# Reshaping a nanobody against a papain fold toxin

A threonine on a surface loop stood out at this site on papain fold toxin 1, a glutamine deamidase from a Bradyrhizobium polymorphic toxin system. The starting nanobody surrounded it with hydrogen bonds and packing contacts. All structures and binding outcomes here were computed, and none came from measurement.

Target: MPLFEVADWTSGTFCVPTALATVTGKKISEVMEAINKQAALLGMKPFTQFEGIPTECWLKTLPSLGVSDRADTGHQGLTIEELFQRSCSPHPMLVLTSHKEMGAGHVFAAHGDQVVDTYTGGKVINFSQVPDDMKGFKVVAEIF

Starting nanobody: EVQLVESGGGLVQAGGSLRLSCVASGITFSSYLMAWYRQPPGNERDWVATILLTSTNYADSVKGRFTVSRDNAKNTLYLQMNSLEPEDTATYYCWDAQYEIWGQGTLVTVSS

In silico complex, binder last:
């Protein structure tokens, strides 16, 4: 199945709602509603699509969105470019990455050589290279 | 401050079993994504198994023989290794995604 372009994506939307909408075909608004239902269960404040969402919260949201929480860490430590050089994913997945020096996490959607991320504006593109500000992020896990 | 300490390695004959433990110390352990890797002598570190929330995933070479599990109350990750083969000889490491740290490893030697 292809990645979905995100119909209600707007500038400033953060990586988590972007990636989740992409793999589910849901609107950003629907993804945020599910996240905030989970946030309430965890005793957290509600979030907007324009801010970082704690990893515990959005990972625990995956079942309610119908997204598998099966993970593969066999590519841990690769750059994003190395990941795309190795193989085409046979199905849509979330790619969890981190930048160790910045202490920052990032997630995007991938399928084969296609990618959707905040830097693509929520649109499906064929991968060629990462923007400069993403060149320090390494793969942590693939979730599918 | 957080440390991962593996234990349970040792010498075992082919066909035998071992259970490895990885204990988190220093603070309350709350990671939702952890993994086991192994490094055979003179080789690169290879992925073995991953646990995320309730879901597990395994390298093809260990599927059906190894089981990863965890006990959050004890801050402990486990690897149950059954039907061990000489090719399973390696230093086994646990890894935590939240803190991005590795344990120091525990050696497993499987004799034929």
């Amino acid at each position: 199945m292809p990645l979905f372009e995100v119909a209600d994506w707007t500038s400033g939307t953060f990586c988590v709602p972007t990636a989740l909408a992409t793999v589910t075909g849901k609107k950003i608004s629907e993804v945020m509603e599910a996240i905030n239902k989970q946030a309430a269960l965890l005793g957290m404040k509600p979030f907007t699509q324009f801010e970082g969402i704690p990893t515990e919260c959005w990972l625990k949201t995956l079942p309610s969105l119908g997204v598998s929480d099966r993970a593969d860490t066999g590519h841990q430590g690769l750059t994003i470019e190395e990941l795309f050089q190795r193989s085409c994913s046979p199905h849509p997945m979330l790619v969890l990455t981190s930048h160790k020096e910045m202490g920052a996490g990032h997630v995007f959607a991938a399928h084969g050589d296609q990618v959707v991320d905040t830097y693509t504006g929520g649109k499906v593109i064929n991968f060629s290279q990462v923007p400069d500000d993403m060149k320090g992020f390494k793969v942590v896990a693939e979730i599918f | 401050e957080v440390q991962l300490v593996e234990s349970g390695g040792g010498l075992v004959q082919a066909g035998g079993s071992l259970r490895l433990s990885c204990v988190a110390s220093g603070i309350t352990f709350s990671s939702y994504l952890m993994a086991w890797y192994r490094q055979p002598p003179g080789n690169e570190r290879d992925w073995v198994a991953t646990i995320l929330l309730t879901s597990t995933n395994y390298a093809d070479s260990v599927k059906g023989r190894f089981t990863v599990s965890r006990d959050n109350a004890k801050n402990t990750l486990y690897l149950q290794m059954n039907s061990l083969e000489p090719e399973d000889t390696a230093t086994y490491y646990c890894w935590d995604a939240q803190y991005e740290i590795w344990g120091q490893g525990t050696l497993v030697t499987v004799s034929s």

Numbering runs sequentially along each chain, without an antibody scheme. The threonine, target T73, formed hydrogen bonds with the binder's Y37, W47 and T50. Each design was made from the current lead and compared with it, and edits always name binder residues.

## The edges of the binding loops

S30D/T54S changed a CDR1 and a CDR2 residue, neither in steady contact with the target. The pair was predicted to strengthen binding and became the current lead. The new residues made no steady contact either, and binder N57 stopped packing against target R70, so the contacts left the gain unexplained.

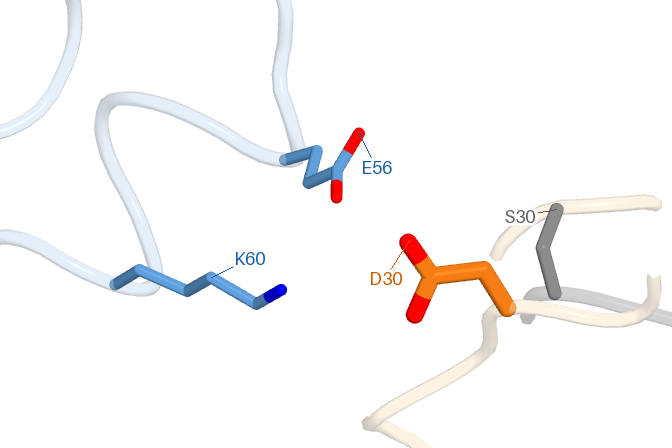
S30D near target E56 and K60, with the old side chain gray, the new one orange and target residues blue. Dashes in these pictures mark polar contacts in a single prediction; the description keeps to bonds found in a majority of the models.

S54G/A97S altered the contact-free S54 and, in CDR3, an alanine that grazed target V140. Predicted binding weakened sharply, and the lead was kept. No reliable complex emerged. Glycine may have loosened CDR2, or serine's hydroxyl may have suited the nonpolar valine poorly.

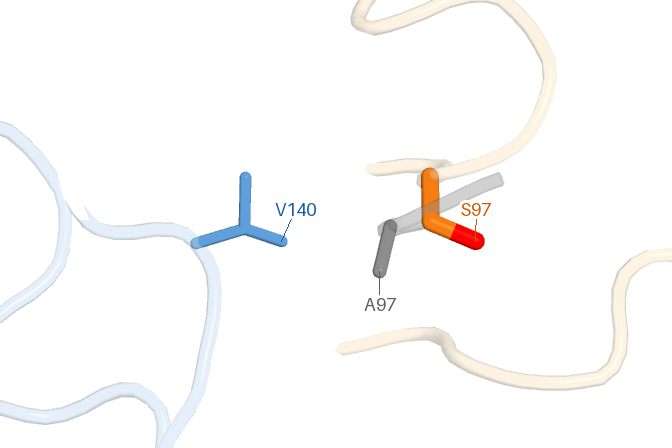
A97S beside target V140.

## Polar contacts in CDR2 and CDR3

S55T/E100Q replaced two hydrogen-bonding residues: S55 bonded to and packed against target D69, while E100 bonded to target S98. Predicted binding was essentially unchanged, so neither edit was retained. Both bonds survived, and T55 also reached target R70. Keeping the polar groups apparently sufficed, even without the glutamate's charge.

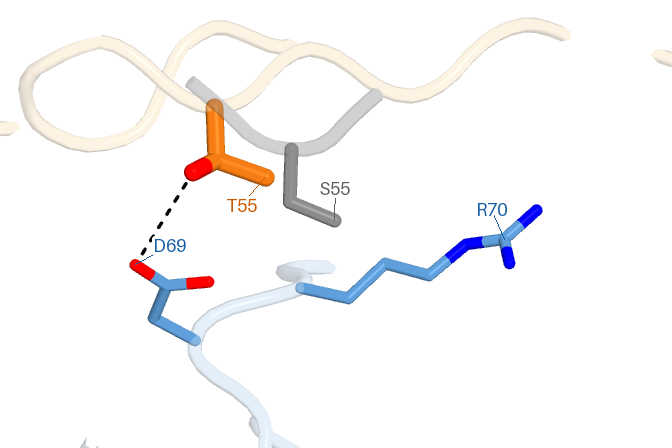
S55T with target D69 and R70.

E100F put phenylalanine in place of the glutamate bonded to target S98. This was predicted to weaken binding greatly. The model found no dependable placement for the nanobody. Losing all side-chain polarity here may have contributed, since phenylalanine cannot make that bond.

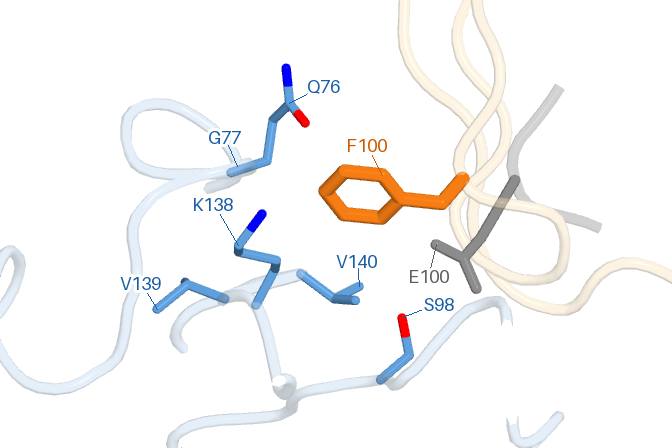
E100F among target Q76, G77, S98, K138, V139 and V140.

## Side chains facing the target helix

L53Y enlarged a CDR2 leucine that rested against target K60. Binding was predicted to weaken, although the tyrosine touched both K60 and L59 on the helix. Its hydroxyl may have been poorly accommodated, as shielding a polar group from water without a partner is costly.

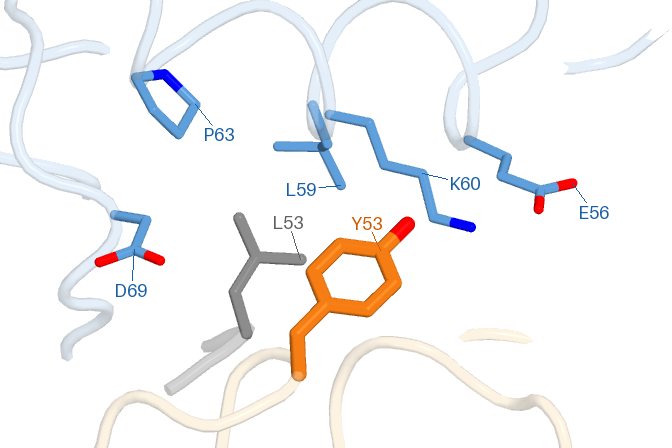
L53Y near target E56, L59, K60, P63 and D69.

Y32R/W95F exchanged two aromatics: CDR1's Y32 lay against target T55 and L59, and CDR3's W95 against target T73 and Q76. The prediction was for much weaker binding, with no trustworthy binding mode. Adding a charge beside leucine or shrinking the tryptophan could each have disrupted packing.

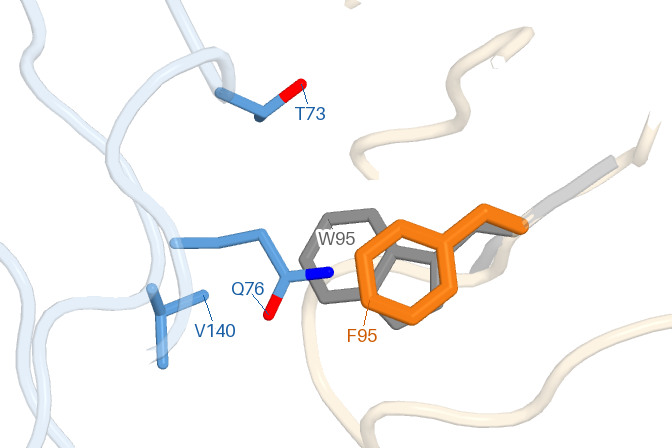
W95F, overlaid on the earlier design's pose, with target T73, Q76 and V140.

## Around the rim of the site

T56W/A97I enlarged residues that only brushed the target, CDR2's T56 at R70 and A97 at V140. Predicted binding held level, and the lead stood. W56 still scarcely met R70, whereas I97 packed against V140. Binder Y37 gained a hydrogen bond to target Q76, but W95 lost its packing on T73, so the changes may have offset each other.

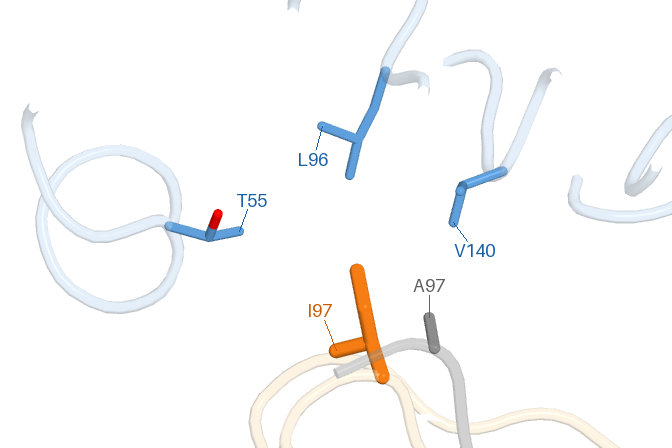
A97I with target T55, L96 and V140.

D30E/S54G revisited two positions lacking steady contacts. It made no appreciable difference to predicted binding and was not kept. E30 came near the like-charged target E56, and G54 remained free of steady contact. This tolerance of glycine pointed to A97S as the likelier cause of the S54G/A97S loss.

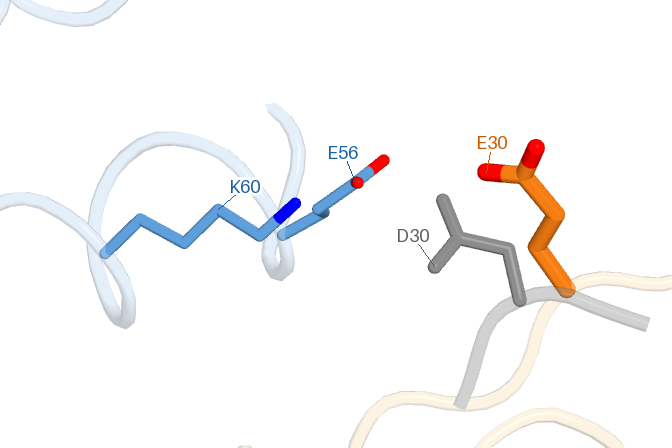
D30E near target E56 and K60.

Y32G/E100Y removed the ring lying on target T55 and L59 and replaced the glutamate bonded to target S98. Together the edits were predicted to weaken binding. G32 only skimmed L59, while Y100 packed against target Q76 and V140. Binder Y37 and W102 also gained contacts with Q76. These additions probably failed to repay the lost ring and S98 bond, but they showed that an aromatic could fit at position 100.

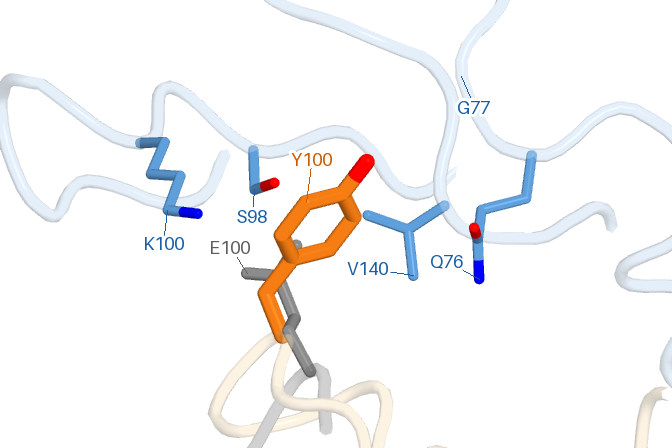
E100Y with target Q76, G77, S98, K100 and V140.

## CDR2 beside the aspartate and the helix

S55H replaced the serine hydrogen-bonded to target D69. A large weakening of binding was predicted, and no credible complex formed. Since threonine had been tolerated, the imidazole ring was probably too bulky or wrongly shaped to reproduce the bond.

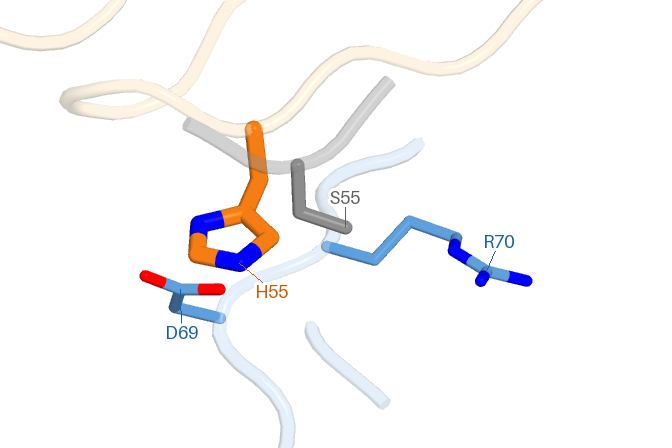
S55H beside target D69 and R70.

L52F/L53F changed neighboring leucines. L52 nestled against target L59, D69, A71 and I143, and L53 against K60. The design was predicted to weaken binding. Both rings kept those partners, F52 adding R70 and F53 adding L59, but binder T50 no longer packed against T73. The extra bulk may have shifted CDR2 out of its snug fit.

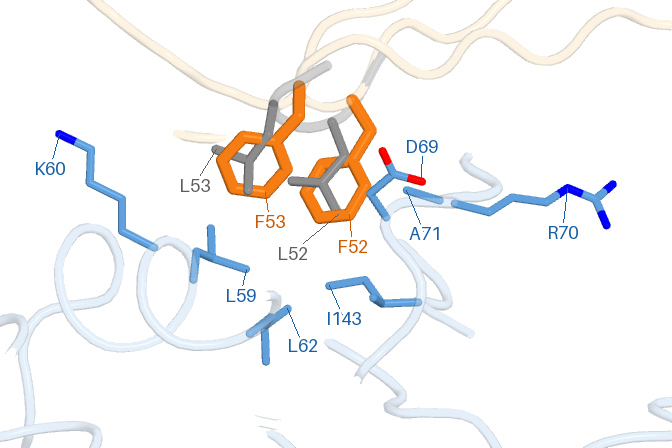
L52F/L53F among target L59, K60, L62, D69, R70, A71 and I143.

S55D substituted aspartate for the hydroxyl-bearing partner of target D69. Predicted binding weakened. D55 still packed there, but the hydrogen bond gave way to neighboring negative charges. Their repulsion probably outweighed new contacts from binder T50 to the T73 backbone and from N57 to R70.

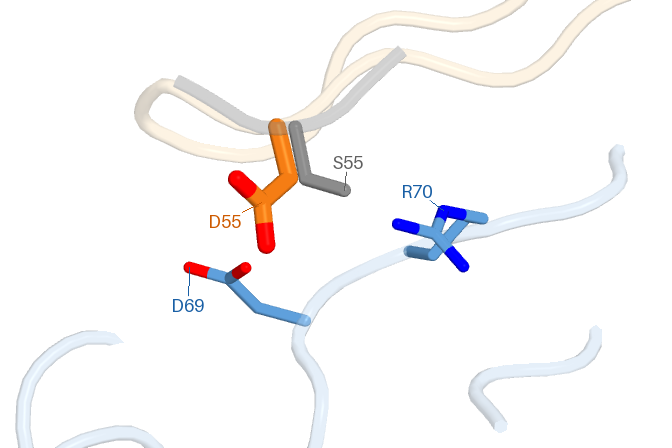
S55D with target D69 and R70.

L53F alone then replaced the leucine on target K60. Predicted binding stayed about the same, leaving the lead in place. F53 touched L59 and K60, and binder T50 gained a hydrogen bond to the T73 backbone. The tolerated ring implicated L52F in the double edit's loss, and the hydroxyl in that of L53Y.

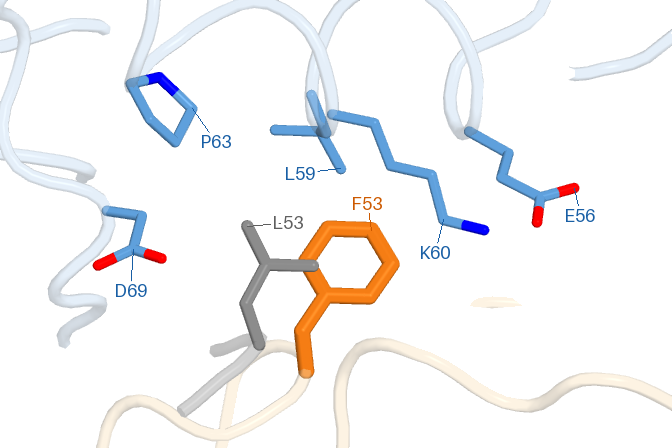
L53F near target E56, L59, K60, P63 and D69.

## The threonine loop and neighboring strands

A35Q lengthened a CDR1 alanine that lightly touched target T73. It was predicted to weaken binding severely, and the nanobody had no convincing placement. Glutamine probably crowded the space where Y37, W47 and T50 held the threonine.

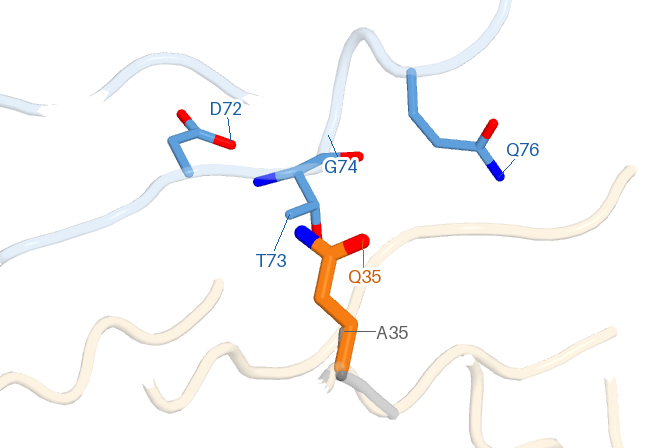
A35Q, overlaid on the earlier design's pose, with target D72, T73, G74 and Q76.

A97F/Q98T changed the alanine grazing target V140 and its neighbor, which had no steady contact. This design was predicted to strengthen binding and became the current lead. F97 packed against the strand residues L96 and V140, while T98 made no steady contact. As with T56W/A97I, Y37 gained a bond to Q76 and W95 left T73. The ring's wider coverage of nonpolar surface was a plausible cause, although Q98T may have contributed.

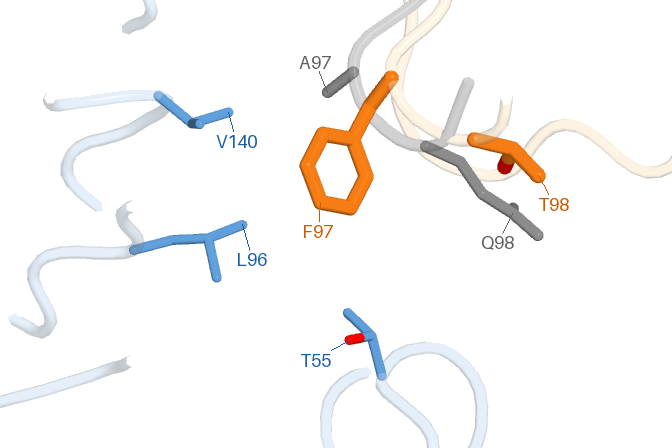
A97F/Q98T with target T55, L96 and V140.

## CDR1 along the helix

In the current lead, D30 sat near the like-charged target E56, and Y32 packed against T55, E56 and L59. D30A/Y32R changed both and was predicted to weaken binding. A30 just brushed E56, and R32 found no steady partner, though binder L53 gained target P63 and D69. Lost aromatic packing was a likely cause, consistent with the other designs lacking Y32, but neither edit was tested alone.

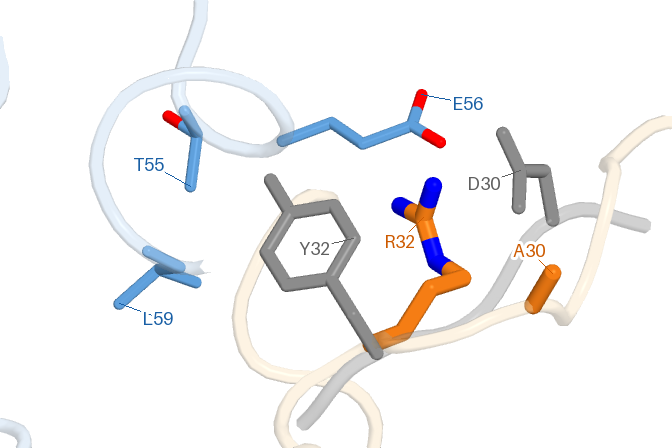
D30A/Y32R near target T55, E56 and L59.

L33F enlarged a leucine in only glancing contact with target A71, T73, L96, V140 and A141. The edit was predicted to strengthen binding and was kept. F33 packed against L59, A71, T73 and A141, apparently filling a hollow that leucine had left partly empty. Nearby, binder D30 formed a salt bridge with target K60, Y32 traded T55 for K60, and L53 reached P63.

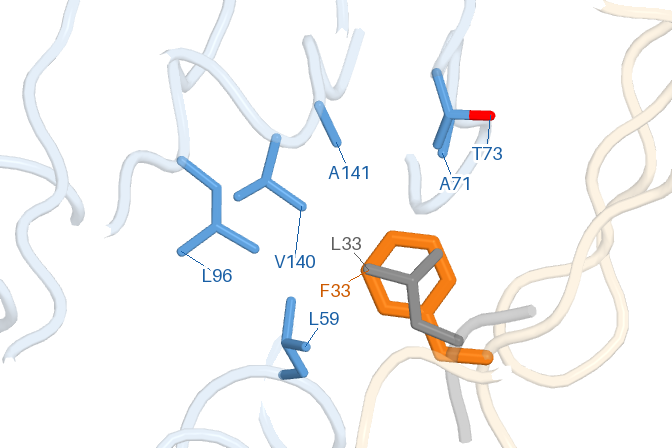
L33F among target L59, A71, T73, L96, V140 and A141.

## What the target wants from a binder

The best design overall carried S30D/L33F/T54S/A97F/Q98T. Its interface was modelled with confidence, and it was predicted to bind far more strongly than the starting nanobody.

Final nanobody: EVQLVESGGGLVQAGGSLRLSCVASGITFDSYFMAWYRQPPGNERDWVATILLSSTNYADSVKGRFTVSRDNAKNTLYLQMNSLEPEDTATYYCWDFTYEIWGQGTLVTVSS

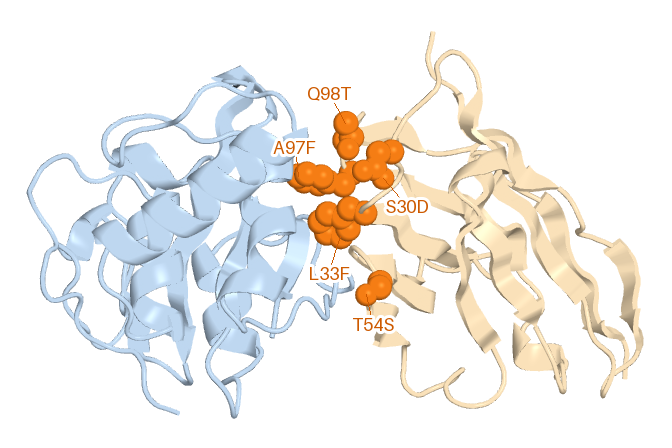
The final complex, with the target pale blue, the binder pale orange and side chains that differ from the start as orange spheres.

The predictions favor keeping binder Y37, W47 and T50 hydrogen-bonded to target T73, with a small residue at 35. They favor large nonpolar side chains where contact was loose: phenylalanine at 33 and, with less direct support, at 97 against target L96 and V140. Binder Y32 on the helix and W95 against Q76 appear worth preserving, although they were only changed alongside other residues.

In CDR2, the predictions favor leucine at 52, leucine or phenylalanine at 53, and serine or threonine at 55 to bond with target D69. Aspartate at 30 can pair with target K60, and glutamate or glutamine suits 100. They argue against bulk at 35, 52 or 55, a negative charge facing D69, tyrosine at 53, phenylalanine at 100 and probably serine at 97.